Researcher: How can a nanobody grip a surface where oily side chains lie among charges, without stranding those charges away from water? The site is on dihydrofolate reductase from Lapidilactobacillus concavus.

The target sequence is: MDETMLSYIWAEDRTGVIGDRGRLPWHLPTEMHHFTVLTTGHPIIMGARTFRSFPKGPLPNRRNLVLTHQPAHLLGQGIEVIHDVESIYRMIDAEPAEEFFVIGGNSLFESLLPLVDKLYQTQIDHDYRGDVRMIPIPWNQFELVRQRQLPADGQTPALTFNEYRRIKGKSKVEL

The starting nanobody is: QVQLVESGGGLVQPGRSLRLSCAASGYRSVFLYMAWYRQAPGKQRELVASIMILGSTDYADSVKGRFTISRDNGKNTVYLQMNSLKPEDTAVYYCNVGSGRYWGQGTQVTVSS

Computed backbone of the complex, before any changes:
């Protein structure tokens, strides 16, 4: 029985930009709604820099898991602090019914890449200014299972919402 | 629905070696965290060694240099090589997966003259 335990979710522009100076370079309510629909009711995992980019603190209706070496009280209320990637492994093992979403940044994406089951990629058909680009994804280990396209509309660029899953038999960490 | 099959315990003389095995099966193809614990009579269960899916290990101070934990991800199996055994290593050894959630039945290790 195969269950999705770990997913990535991110949005990127035509050149792979995911951020600029600690924030999203775009304001796209439709993309934010897509993110919210997918993650609500699920734990979300992020680095401290990503958490600090939230203007209103922890995202509602989701467990906010923040990887940091800082003490929990320095990040405020309504979060769960984790101090290393190995604690993430233990948490995922302990909660087999949960789908955990990694939402950034790149060091987390890199650290958990051997284990991720699903990829939720939003492609934004625009070029933005950015100083952070998504990490290389080994696309040959994943297959597209769902795609939804929204055409450009006024000042909103075209959006493509891709869902990939890891190909069965492409093992986590060279089994 | 997780099953753990432990083996390799027994009675041995001090200074000898044993190798414990624990094969995990069930709804997971591989666990991210696998560990050995032990419990001596009248004592609390204690961590002996743990190993993560990427190979990172941790050991109790009392076994460092003598015990080696390893895993075979393809078989979802964790091993404990126990060298230079001492009478104080006498305990029931338990396999643990799922970060404390799933435990084996235990295998007795007795180190005695």

Modeller: Its loops meet helical target residues, including Y89, R90, D93 and L115, and both chain ends. Numbering runs sequentially along each chain, not by an antibody scheme. Every structure and binding effect here comes from computation, not experiment.

Researcher: In the first trial, would the nanobody with R28K and I53T be preferred over the start?

Modeller: No, the start is predicted to bind better. In CDR1, R28 forms a salt bridge with target D93; in CDR2, I53 rests against target Y89, L115 and V173. Polar threonine may suit that hydrophobic patch poorly, but the variant has no reliable pose to confirm it.

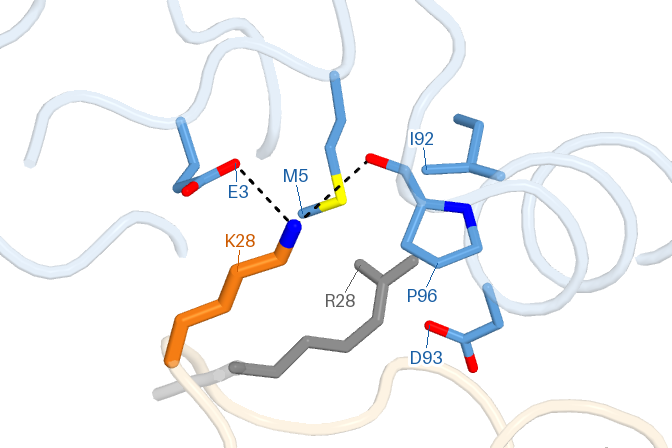
R28K near target M5 and D93, with the old side chain gray, the new orange and target residues blue. Dashes in these pictures mark polar contacts in a single prediction; the description keeps to bonds found in a majority of the models.

Researcher: Assume Y33P and G98R are introduced. Does binding drop?

Modeller: Yes, it's predicted to drop. Binder Y33 touches target R90, and its backbone hydrogen-bonds to target D93, which G98 in CDR3 grazes. The new arrangement is uncertain, but proline could disrupt that bond and arginine could crowd the helix.

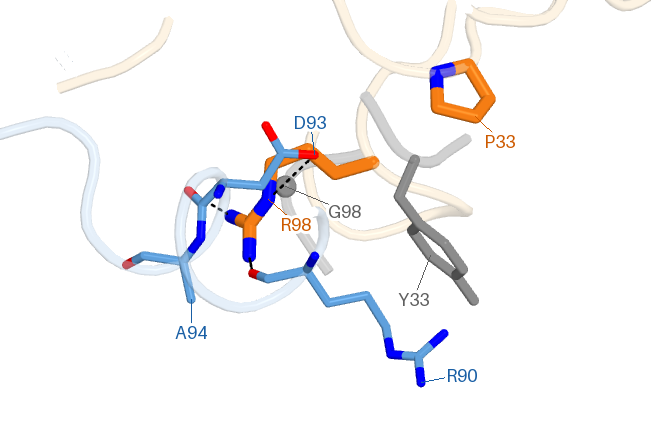
G98R and Y33P beside target R90, D93 and A94.

Researcher: Do Y27I, L32E and G98N strengthen binding?

Modeller: No, predicted binding weakens. Binder Y27 leans on target P96, while L32 nestles among target Y89, I92, D93 and L115. Burying glutamate beside an aspartate seems costly, though no dependable pose emerges.

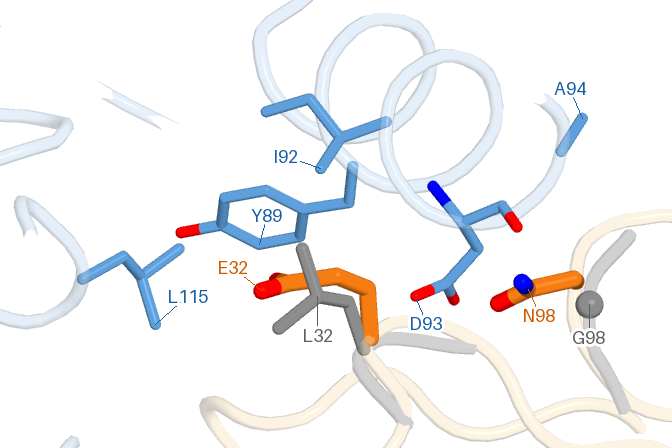
L32E and G98N overlaid on the earlier pose, with target Y89, I92 and D93.

Researcher: Are R28E, L32F and Y102V an improvement or a liability?

Modeller: A predicted liability. Glutamate would replace binder R28's attraction to target D93 with repulsion, and phenylalanine must fit leucine's niche. Binder Y102 has no lasting contact to lose. The variant's own contacts are unresolved.

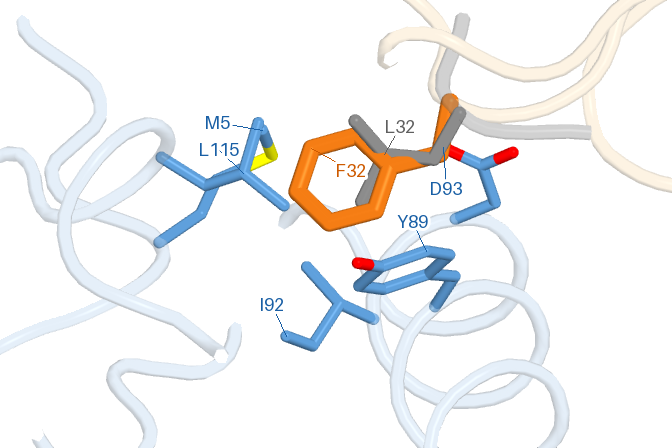
L32F among target Y89, I92, D93 and L115.

Researcher: How would the binder fare with R28Y and L32Y?

Modeller: On par with the start, by prediction. Binder Y32 keeps leucine's contacts and adds a hydrogen bond to target K172, so a ring can fit. Binder Y28 touches target E3, giving up the bridge to D93. Gains and losses may cancel, and neither mutation is kept.

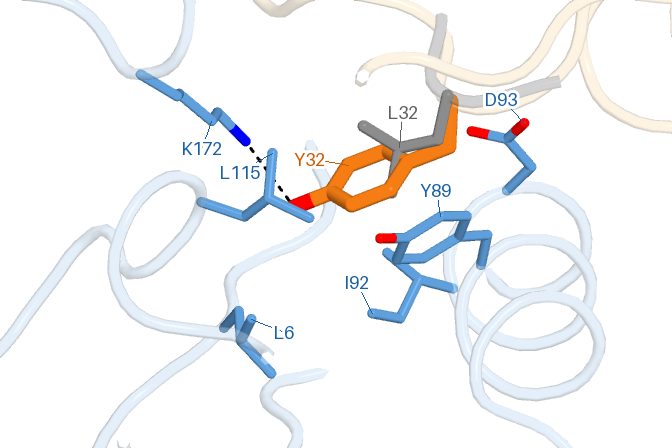
L32Y with target Y89, D93 and K172.

Researcher: Would L32V with L54V bind more weakly or more strongly?

Modeller: More weakly, the prediction says. Both leucines touch target Y89, and L54 in CDR2 also reaches target V173. Shorter valines may leave gaps, although the variant can't be placed confidently.

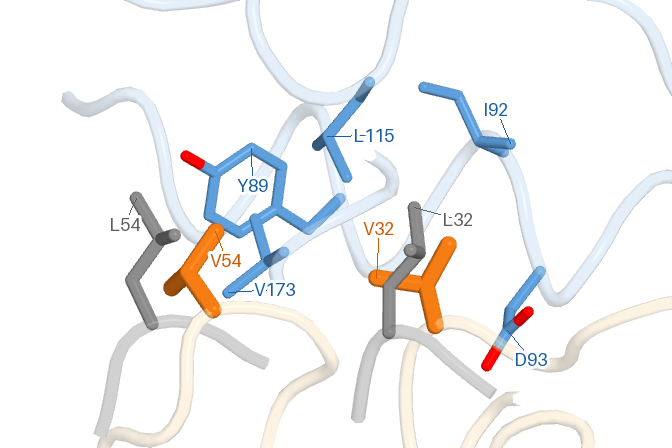
L32V and L54V near target Y89, L115 and V173.

Researcher: Would L32Y with I53A be preferred?

Modeller: No, the start is expected to bind better. There's no trustworthy pose, but since Y32 is tolerated alongside R28Y, I suspect alanine is too small to cover target Y89, L115 and V173.

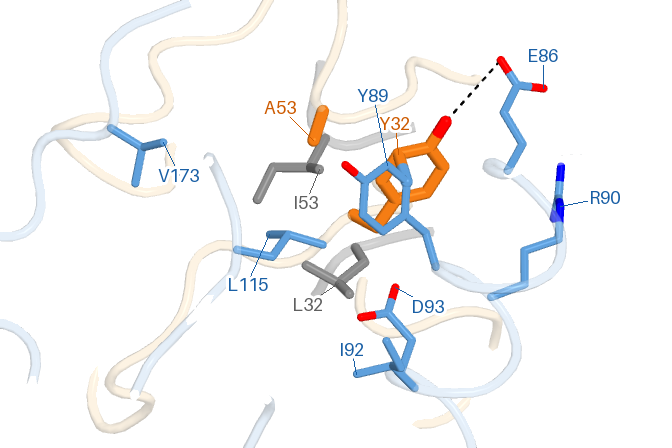
L32Y and I53A beside target Y89, L115 and V173.

Researcher: Suppose F31Y and L32V go in. Does binding fall?

Modeller: Yes, it's predicted to fall. Binder F31 and L32 both lie against target D93. The added hydroxyl or valine's branching near the backbone might disturb that fit; the new geometry is unclear.

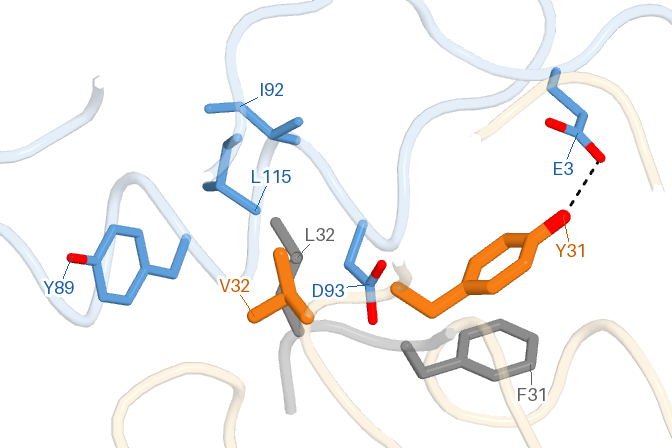
L32V and F31Y around target Y89, I92 and D93.

Researcher: Do S29K, I53V and S99A strengthen binding?

Modeller: Yes, predicted binding strengthens, making this the best design so far. Where binder S29 has no steady partner, K29 forms a salt bridge with target D117 and hydrogen-bonds to the T4 backbone. Binder V53 keeps target Y89 and L115, and A99 adds target A94 to its R90 contact. The new charge pair is a plausible cause, but the mutations arrive together, and all carry forward.

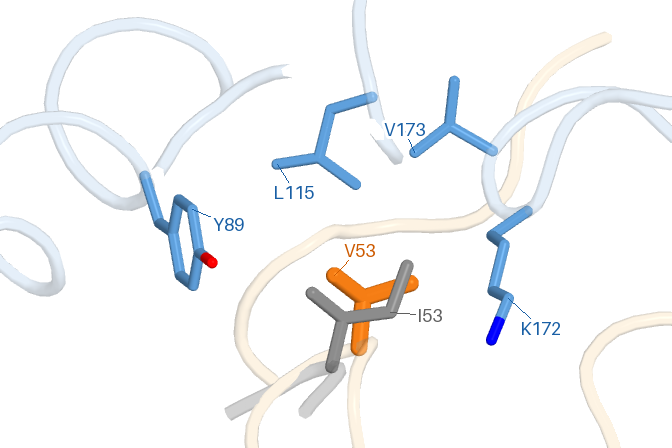
I53V with target Y89, L115 and V173.

Researcher: On that design, do L32V and G98D help or hurt?

Modeller: They're predicted to hurt badly, leaving no credible pose. Valine shortens binder L32's reach toward target Y89 and I92, and aspartate probably brings unwelcome bulk and negative charge beside target D93.

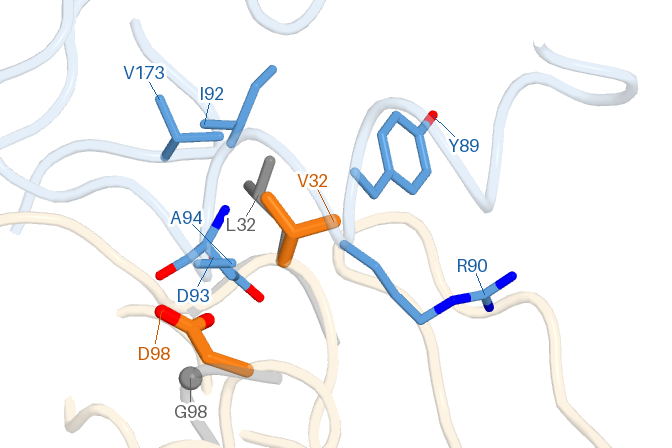
L32V and G98D overlaid on the earlier pose, with target Y89, D93 and A94.

Researcher: How would R28S with L32M fare?

Modeller: About level in predicted binding, so neither is kept. Flexible M32 retains leucine's contacts and adds target M5. Binder R28, which now pairs with target E3, loses that bridge as serine, and binder K29's bridge to target D117 also goes, perhaps offsetting the extra packing.

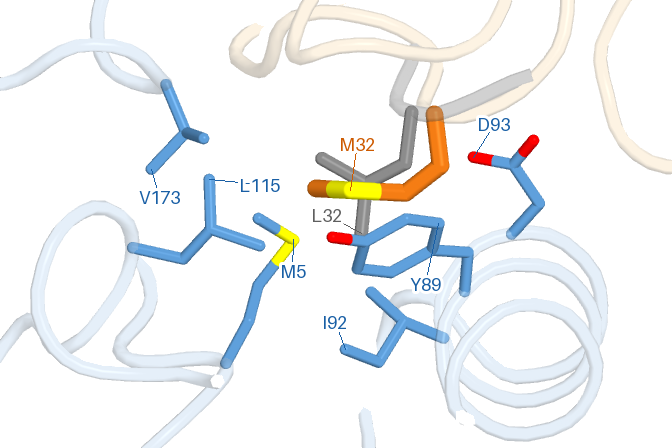
L32M among target M5, Y89, I92 and D93.

Researcher: Would Y27N with V53I be weaker or stronger?

Modeller: Weaker, as modelled. Binder position 27 loses only glancing contacts, and I53 trades target Y89 for V173. Binder V30 and N76 both let go of target L175, so the larger side chain may shift the fit against the target's tail, though Y27N could also contribute.

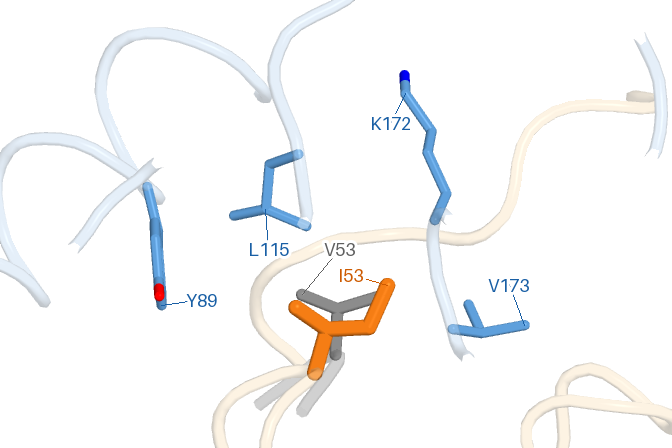
V53I beside target Y89, L115 and V173.

Researcher: Would R28Y, F31Y and A99Y be preferred over the best design so far?

Modeller: No, they're predicted to bind far worse, with no settled pose. Binder A99 sits against target R90 and A94, where a ring may not fit. Losing binder R28's bridge to target E3, or adding a hydroxyl near target D93, could compound that.

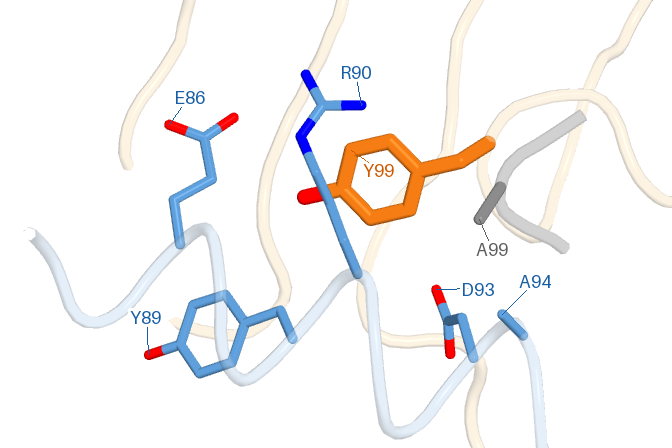
A99Y near target R90, D93 and A94.

Researcher: Assume R28Y and V53D instead. Does binding drop?

Modeller: Yes, it's predicted to drop sharply. The contacts can't be assigned, but tyrosine cannot keep the salt bridge to target E3, and aspartate would presumably pay heavily to shed water against target Y89 and L115.

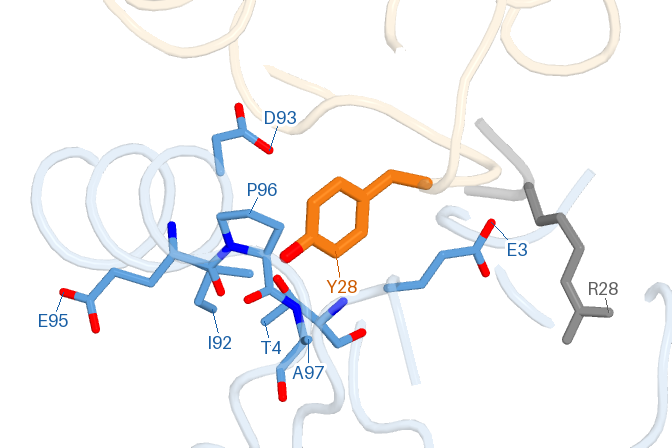
R28Y overlaid on the earlier pose, with target E3, D93 and P96.

Researcher: Do V30P and D58K strengthen binding?

Modeller: Yes, computed binding strengthens, and both carry forward. Binder P30 gives up valine's backbone hydrogen bond to target V173 but lies along V173, E174 and L175, possibly stiffening CDR1. In CDR2, K58 replaces an aspartate with no steady target contact and forms a salt bridge with target E86. Either could drive the gain.

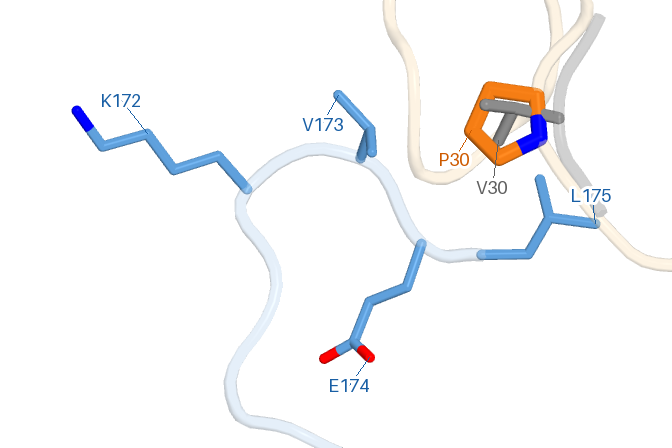
V30P alongside target V173, E174 and L175.

Researcher: Are Y27T and Y33E an improvement or a liability?

Modeller: A predicted improvement, and both are kept. Binder E33 preserves the backbone bond to target D93 and adds a salt bridge to R90, which tyrosine only rests against. That pairing may outweigh two losses: binder T27 leaves target P96, and binder K58 no longer bridges to target E86.

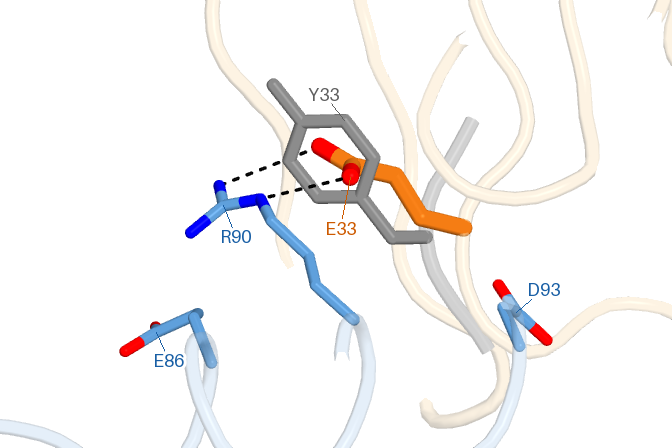
Y33E with target E86, R90 and D93.

Researcher: How would the binder fare with L32Y, E33G and G98S?

Modeller: Far worse than the best design so far, by prediction. Glycine removes the bridge to target R90 and may loosen CDR1, while tyrosine and serine add bulk near target D93. Without a reliable pose, that remains inference.

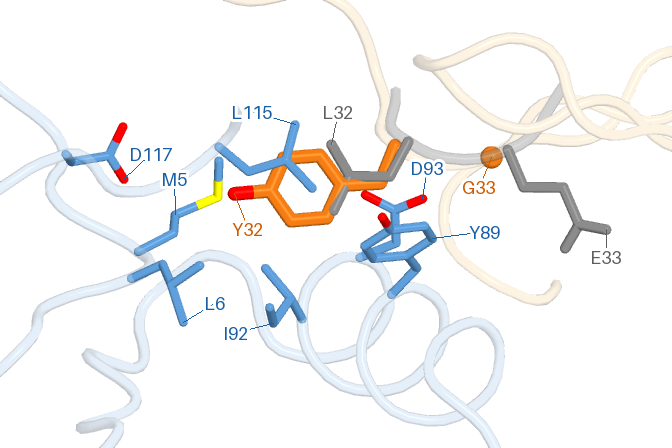
L32Y and E33G near target Y89, I92 and D93.

Researcher: Would T27G with G98D bind more weakly or more strongly?

Modeller: Much more weakly, the prediction says, and its placement is uncertain. Binder T27 only brushes target L175, and G98 only brushes target D93, so lost contacts explain little. Repulsion between the aspartates, or a changed loop shape, seems likelier.

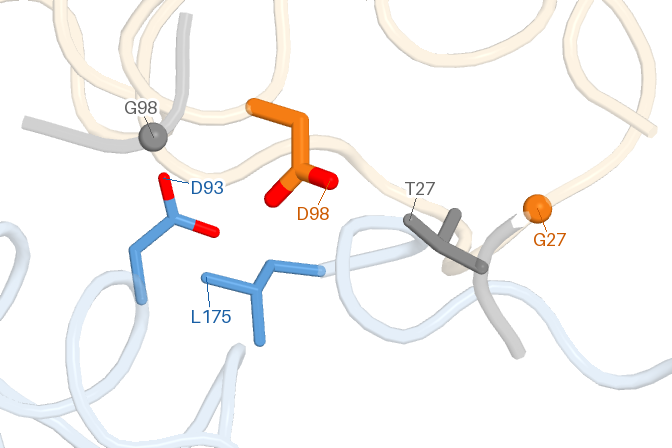
G98D and T27G with target D93 and L175.

Researcher: Which design is best overall?

Modeller: The one carrying Y27T, S29K, V30P, Y33E, I53V, D58K and S99A. It has a confidently modelled interface and is predicted to bind far better than the start.

Its sequence is: QVQLVESGGGLVQPGRSLRLSCAASGTRKPFLEMAWYRQAPGKQRELVASIMVLGSTKYADSVKGRFTISRDNGKNTVYLQMNSLKPEDTAVYYCNVGAGRYWGQGTQVTVSS

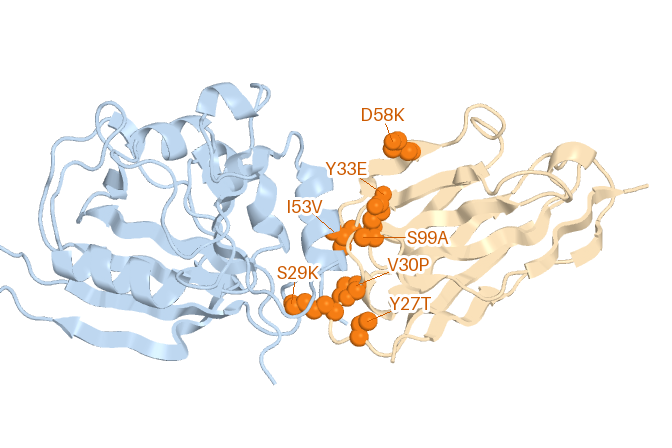
The final complex, with the target pale blue, the binder pale orange and side chains that differ from the start as orange spheres.

Researcher: What does this target want from a binder?

Modeller: The predictions favor a hydrophobic centre edged with complementary charges. Binder F31, L32 and E33 gather on target D93, the last two bonding to it through their backbones. Position 32 suits leucine against target Y89 and I92, with methionine or tyrosine tolerated in some combinations. Nonpolar M52, V53 and L54 cover target Y89, V173 and L115, and binder P30 follows the target's tail. At the edges, the favored design offers lysine at 29 to target D117, glutamate at 33 to target R90, and a small alanine at 99.

The predictions disfavor valine or glutamate at binder position 32, polar or tiny residues at 53, proline or glycine at 33, a ring at 99, and every replacement tried for G98. Each of those mutations comes with others, so these are patterns rather than isolated effects.